Designing a minibinder against a PaaI family thioesterase

The target was a bacterial thioesterase of the PaaI family.

Target sequence: MKVNPEFFPLTQMAQRFVDQLAQCRRLGLTVLEASEHHVLIELPYSTELIGYPDTGVIHGGVITTLMDTACGSAVVSAIFQKYQSLEISPTLDLRVDYMKPAQPHKPVYGFAECYKLSSNIAFTRAIAYQDSIDDPIAHAVGSFMRISPEMVGDAFRQALMGEAVPSLGETDELK

The site combined helices and loops. It offered nonpolar side chains, including F8, P9, M13, F17, F80, L86, I88, P149 and F156, among polar and charged ones such as Q12, R16, Q20, Q84 and R157. The binder was a helical protein of 64 residues.

Starting binder sequence: SSSKEFVKQMIEILIDIVKKYSGGLDPDFLKFLRLIAEDLDEYVKDDKELQELVEKLMELLKQQ

Predicted starting complex, target first:
């Protein structure tokens, strides 16, 4: 197991969150680290993720999904530790700066931090990279809406299905 | 050392959530909690104190 024992059980909790997301189950994401401040997620390479068959380059939407999932997982971990609560916080905003395509036949790593956690909103940043975090393929900044535990079912269902809230782009990006 | 105390706190937080929101938790969220409890059960099977806490959590989830 590549999971660092120092980060268990947050890593396992984050993995279960990721595994329950319909958009993410096909991607095979593995949470390698989760702490109060960060998560690190591995996206394995798969030919089913290719957006450009001639080059083997994966879809940009897959990188966006990795980064959004990493940010959301970082929020779950931060809330659990700071507020002793389990909340599934939907994305309010995620801005991604793509710098270069991911190289084929290599995993992509998503490193995310929840750098500010207020009463209503969590703020995150993320880096997607392959060989070194100092040579990123994308950066992201995002915000997430905090939802009370008794309402978490609605937010969890939205995140799980991905398709429960109609969006013209979401269902096409995961095919 | 500190990981046992953290795991104990995690189990206790989950127990408190199930008790506080008993009857009001969404079935999909309950499924998520049951999966976490099963993972914890395997993780703590060599520690009697933590094992008892996880068994309490699992029983509370079963009653939901």
């Amino acid at each position: 197991m590549k999971v660092n024992p120092e980060f268990f059980p947050l890593t396992q909790m984050a993995q279960r969150f990721v595994d329950q997301l319909a958009q993410c189950r096909r991607l095979g994401l593995t949470v390698l680290e989760a702490s109060e401040h960060h998560v690190l997620i591995e996206l394995p390479y798969s030919t089913e993720l290719i957006g450009y068959p001639d080059t083997g380059v994966i879809h940009g939407g897959v990188i966006t999904t990795l980064m959004d999932t990493a940010c959301g997982s970082a929020v779950v971990s931060a809330i659990f530790q700071k507020y002793q609560s389990l909340e599934i916080s939907p994305t309010l905003d995620l801005r991604v700066d793509y710098m270069k395509p991911a190289q084929p036949h290599k995993p992509v790593y998503g490193f995310a931090e929840c750098y500010k956690l207020s009463s209503n909103i969590a703020f995150t940043r993320a880096i997607a990279y392959q060989d070194s975090i100092d040579d990123p393929i994308a950066h992201a900044v995002g915000s997430f809406m905090r939802i009370s535990p008794e309402m978490v079912g609605d937010a969890f269902r939205q995140a799980l299905m991905g398709e429960a809230v109609p969006s013209l782009g979401e269902t096409d990006e995961l095919k | 050392s500190s990981s046992k105390e953290f795991v104990k706190q995690m189990i206790e937080i989950l127990i408190d959530i199930v008790k506080k929101y008993s009857g009001g938790l969404d079935p999909d969220f309950l499924k998520f909690l049951r999966l976490i409890a099963e993972d914890l059960d395997e993780y703590v099977k060599d520690d009697k104190e933590l094992q008892e806490l996880v068994e309490k959590l699992m029983e509370l989830l079963k009653q939901q």

All structures and binding outcomes here were computed, and none was checked by experiment. Each mutant was made from the working design, the best binder up to that point, and compared with it. Substitutions always refer to the binder.

1. The first mutant changed L to Y at position 14 in helix 1, with L to R at position 33 and L to F at position 40 in helix 2. The starting binder had no reliable placement on the target, so these leucines had no assignable partners. Predicted affinity fell. The mutant could not be placed either, leaving no contacts to explain the result.

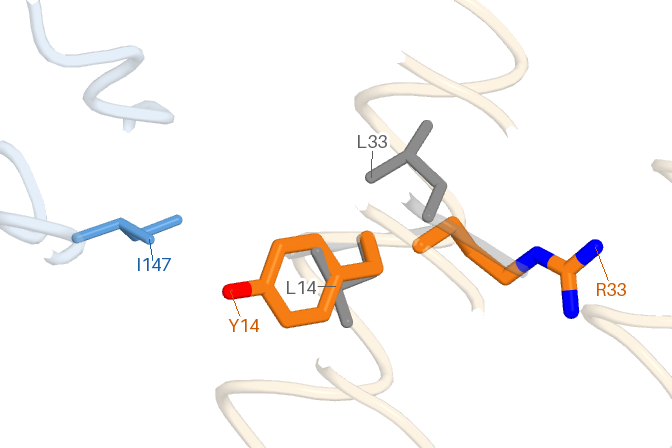
L to Y at position 14 and L to R at position 33 are shown with target I147, with old side chains gray, new ones orange and the target blue. These views use one predicted model apiece and draw its polar contacts as dashes; only those that persist from model to model count as bonds in the text.

2. Again from the starting sequence, with its contacts undefined, helix 1 took S to E at position 3 and F to Q at position 6. Computed binding went up, and this became the working design. The binder now had a defined position, with its E3 grazing target P5 and its Q6 grazing target E6 and P9. Such light contacts did not explain the gain, and neither substitution could be credited alone.

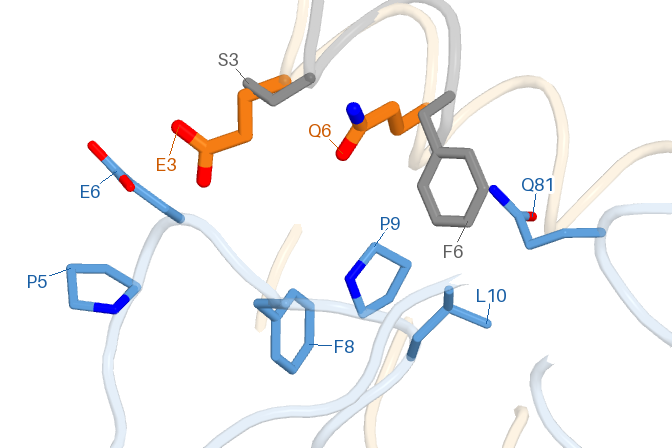
S to E at position 3 and F to Q at position 6 are shown with target P5, E6, F8 and P9.

3. This mutant changed I to K at position 13 and D to H at position 26. Binder I13 had rested against target F80 and Q84, while D26, in the loop after helix 1, met target G153 and formed a salt bridge with R157. The pair was predicted to be severely damaging. No reliable binding mode remained, perhaps because one substitution put charge beside an aromatic ring while the other removed an ion pair.

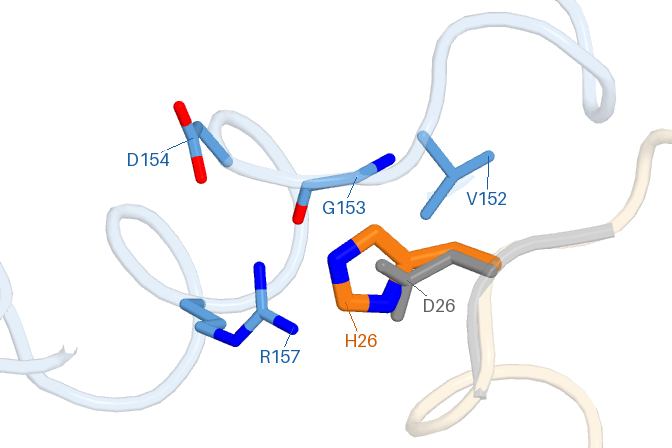
D to H at position 26 is shown with target G153 and R157.

4. Next came I to L at position 13, D to H at position 26 and D to L at position 28. Binder I13 had touched target F80 and Q84, both aspartates had paired with target R157, and D28 also lay against target F156. Predicted affinity fell steeply, and the placement became uncertain. Removing both acidic partners of the arginine was a plausible cause, though not an isolated one.

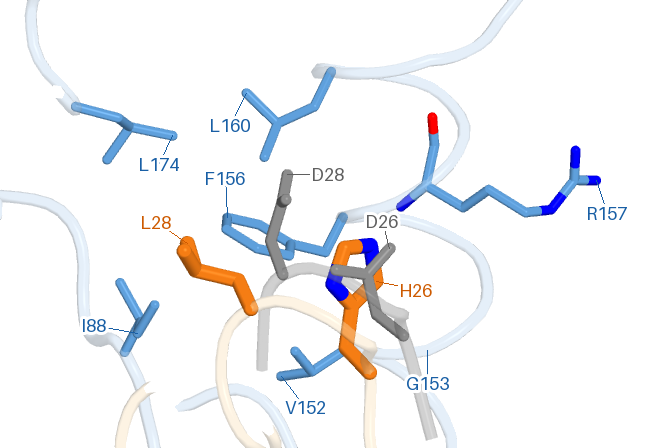
D to L at position 28 and D to H at position 26 are shown with target G153, F156 and R157.

5. Two aromatics were replaced, Y to I at position 21 and F to N at position 32. Binder Y21 had covered target P149 and E150, and F32 had reached from helix 2 among target R16, F17, L86, I88 and F156. Computed binding went down sharply, with no dependable model of the complex. A small amide probably could not replace a ring in that largely nonpolar pocket, although losing the tyrosine may also have mattered.

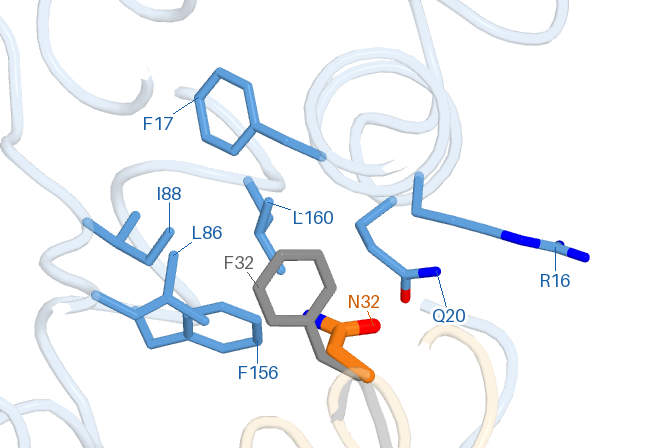
F to N at position 32 is shown with target R16, F17, L86, I88 and F156.

6. Helix 2 took F to D at position 29, K to R at position 31 and F to V at position 32. Binder F29 had contacted target L86, P149, V152 and F156, beside the pocket holding binder F32, while K31 had no lasting partner. The combination was predicted to be very damaging. The binder lost its defined position, as might follow from exchanging two neighbouring rings for a charge and a short side chain.

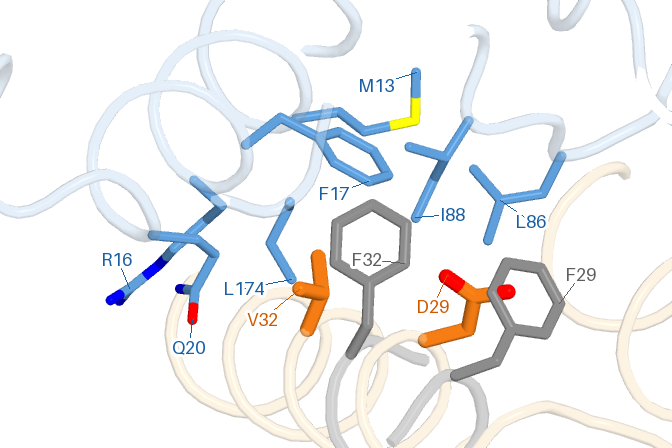
F to D at position 29 and F to V at position 32 are shown with target R16, F17, L86 and I88.

7. Farther along helix 2 came I to V at position 36 and Y to N at position 43. The isoleucine had leaned on target M13 and R16, and the tyrosine on target F8. Predicted affinity dropped a long way, and no new contacts could be trusted. Both replacements were smaller, so lost packing was a reasonable guess.

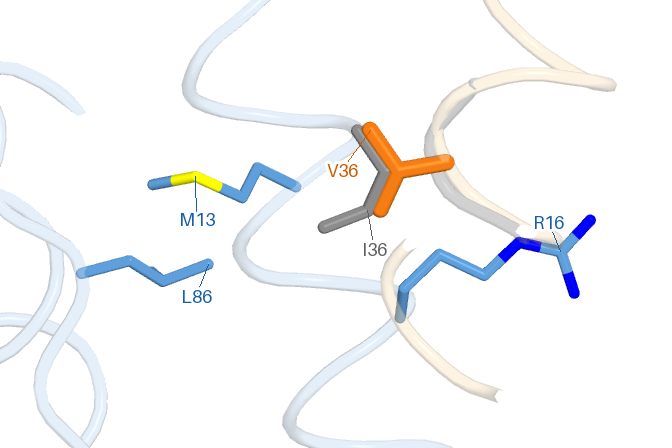
I to V at position 36 is shown with target M13, R16 and L86.

8. This mutant combined D to A at position 26 with L to Q at position 35. The aspartate had met target G153 and R157, and the leucine had lain along target R16. Computed binding went down, and the binder could not be placed reliably. Glutamine may have suited the arginine's aliphatic stem less well than leucine, but the two substitutions were not separated.

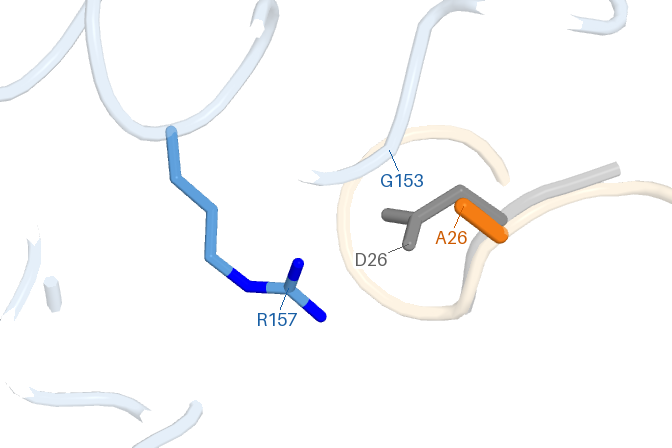
D to A at position 26 is shown with target G153 and R157.

9. Here the substitutions were I to Q at position 17, D to A at position 26 and E to P at position 42. Binder I17, in helix 1, had touched target S85 and L86, D26 had paired with target R157, and E42 had no regular partner. Predicted affinity rose greatly, and all three entered the working design. Binder Q17 still lay against target L86 and now hydrogen-bonded to its backbone, while binder Q6, V7 and L14 gained packing on target P9, F8 and L86, respectively. A better-seated helix 1 may have outweighed the loss of the salt bridge at position 26 and of a hydrogen bond from binder D39 to target Q12. The new proline made no lasting contact, and each substitution's share remained unknown.

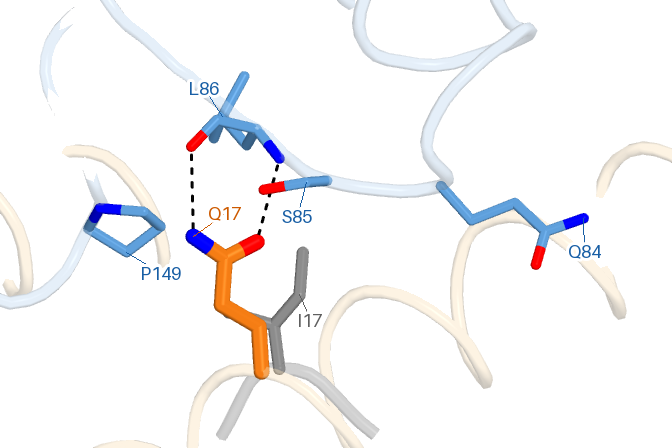
I to Q at position 17 is shown with target Q84, S85, L86 and P149.

10. The next mutant carried I to V at position 13, G to H at position 24 and F to L at position 29. The isoleucine had touched target F80 and Q84, the loop glycine had grazed target E150, and the phenylalanine had met target L86, V152 and F156. The set was predicted to be damaging. Valine kept the same partners, and binder H24 and A26 made backbone hydrogen bonds to target M151 and P149, respectively. However, the leucine settled on target L86, I88 and P149, and binder positions 28, 29 and 32 all lost target F156, which may have cost more than the new bonds returned.

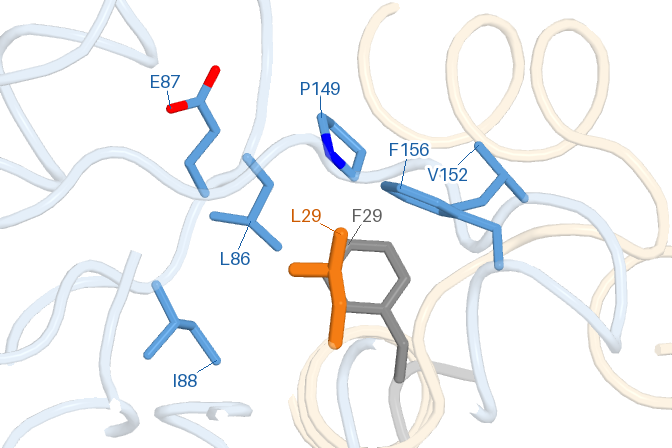
F to L at position 29 is shown with target L86, I88, P149, V152 and F156.

11. A single substitution, L to M at position 33, altered a helix 2 residue that had only brushed target L86. It was predicted to be advantageous and joined the working design. Methionine touched target L86 just as lightly, but binder F29 gained packing on target P149, and binder I36 on target L86. The benefit was probably indirect, with the flexible side chain letting its neighbours settle.

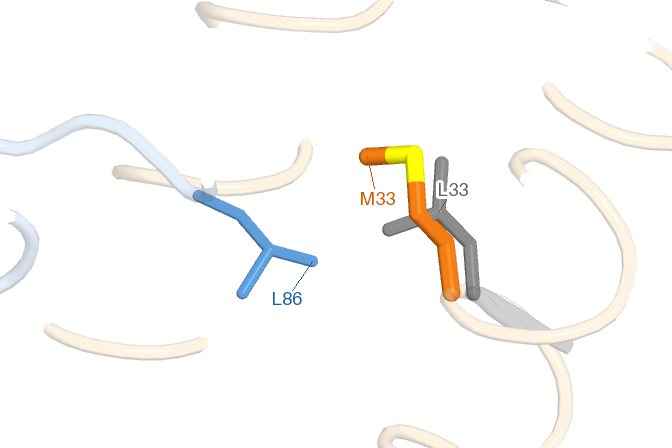
L to M at position 33 is shown with target L86.

12. In the loop, S to A at position 22 removed a hydroxyl from a residue with no persistent target contact. Computed binding was essentially unchanged, and the working design kept its serine. Alanine also stayed clear of the target, which likely explained the indifference.

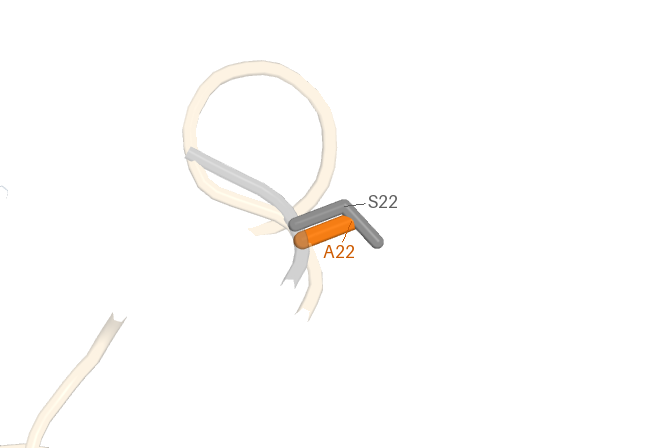
S to A at position 22 is shown, with no target residue near enough to draw.

13. This mutant changed Q to Y at position 6, V to A at position 7 and Y to I at position 43. Between them, the old residues had covered target F8 and P9. Predicted affinity fell heavily, and no convincing placement survived. Extra bulk at position 6 and less at position 7 could have spoiled the fit around target P9, though no single cause was established.

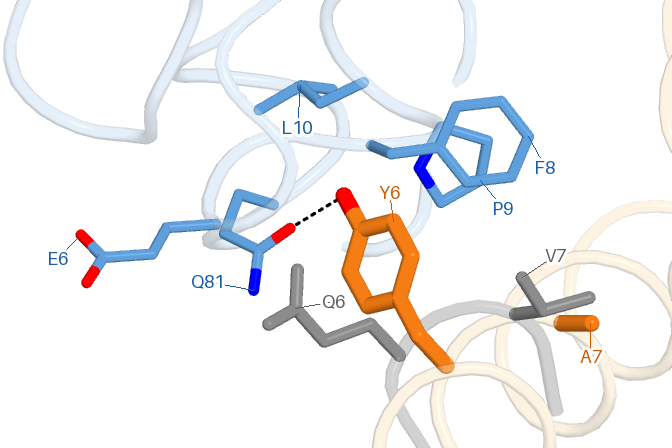
Q to Y at position 6 and V to A at position 7 are shown with target E6, F8, P9 and L10.

14. The substitution L to F at position 40 was made alone, where the helix 2 leucine had skimmed target F8 and P9. It was predicted to be strongly damaging. The ring packed against target M1 and F8, but binder V7 lost target P9. The larger side chain seemed to gain its contacts at the expense of the neighbouring helix's fit.

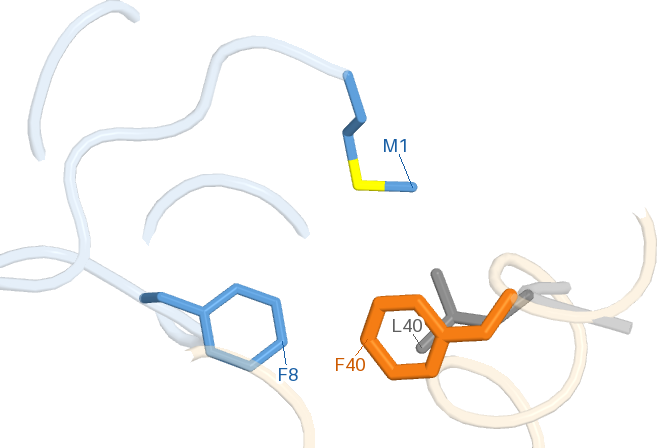
L to F at position 40 is shown with target M1 and F8.

15. Next came A to D at position 26, Y to I at position 43 and M to L at position 58. The alanine had grazed target V152, the tyrosine had rested on target F8, and the helix 3 methionine had no stable target contact. The set was predicted to be tolerated, with no clear gain, and was not kept. Aspartate restored the salt bridge to target R157, isoleucine still met target F8, and binder L14 gained target F80. Unless opposing effects cancelled, neither that bridge nor the ring at position 43 was decisive.

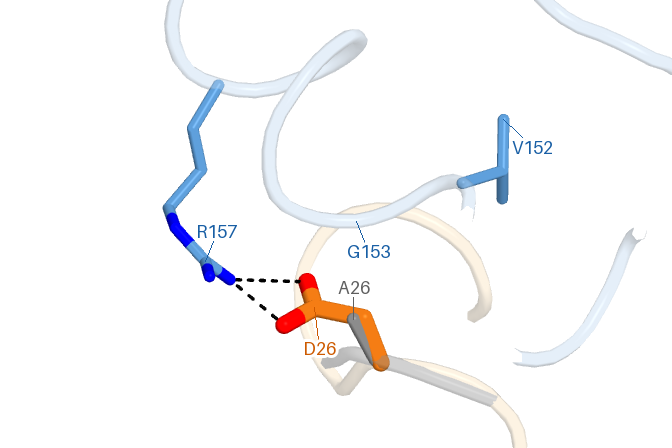
A to D at position 26 is shown with target V152, G153 and R157.

16. This mutant joined I to K at position 13, F to M at position 29 and F to I at position 32. The isoleucine had touched target F80 and Q84. The rings had shared target L86 and I88, with F29 also reaching target P149 and F156, and F32 reaching target R16, F17 and Q20. Computed binding went down by a large margin. Lysine kept the old partners, but M29 met only target L86, E87 and I88, and I32 only target Q20 and I88. Thinner central packing was the likeliest reason, though the added charge could have contributed.

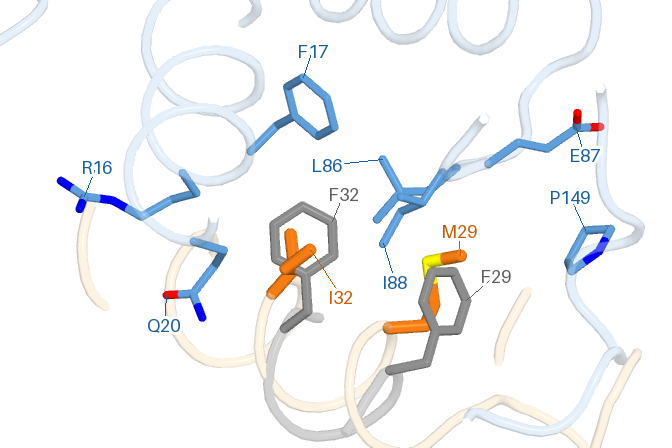
F to M at position 29 and F to I at position 32 are shown with target F17, Q20, L86, E87 and I88.

17. Two serines were introduced, Q to S at position 17 and F to S at position 32. The glutamine had contacted target S85, L86 and P149 and bonded to the L86 backbone, while the ring had filled the pocket by target F17. Predicted affinity fell sharply, and the binder shifted. Its S17 scarcely reached target L86, while S32 hydrogen-bonded to target Q20 and the R16 backbone. Binder Q9 gained a bond to target Q84, but packing was lost at target P9, L86 and F156. The new polar contacts apparently could not make up for the lost reach and bulk.

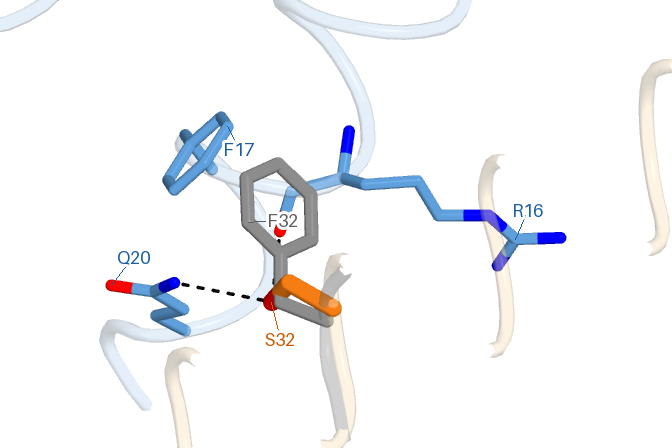
F to S at position 32 is shown with target R16, F17 and Q20.

The best design overall was mutant 11, with a confidently modelled interface and far better predicted binding than the start. It carried S to E at position 3, F to Q at position 6, I to Q at position 17, D to A at position 26, L to M at position 33 and E to P at position 42.

Final binder sequence: SSEKEQVKQMIEILIDQVKKYSGGLAPDFLKFMRLIAEDLDPYVKDDKELQELVEKLMELLKQQ

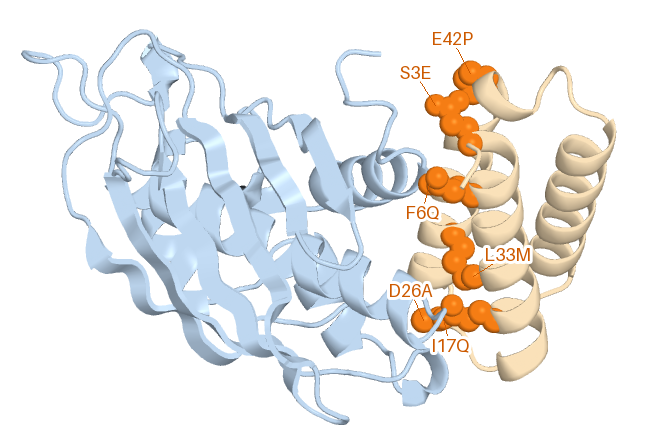
The final complex is shown with the target pale blue, the binder pale orange and side chains that differ from the start as orange spheres.

The predictions favored a binder with an aromatic centre, its F29 and F32 spread over target F17, L86, I88, P149 and F156. Every mutant replacing either ring lost predicted affinity, although each also carried other substitutions. On helix 1, they favored nonpolar V7, M10, I13 and L14 against target F8, P9, F80 and L86, a glutamine at position 17 long enough to reach the target L86 backbone, and Y21 over target P149. On helix 2, aliphatic L35 and I36 lay along target R16, acidic D28 and D39 paired with target R157 and R16, respectively, and methionine was preferred to leucine at position 33.

Binder positions 22, 26, 43 and 58 appeared to allow some latitude. The predictions argued against smaller or polar residues at positions 29 and 32, against phenylalanine at position 40, and against gaining hydrogen bonds at the cost of the central nonpolar packing.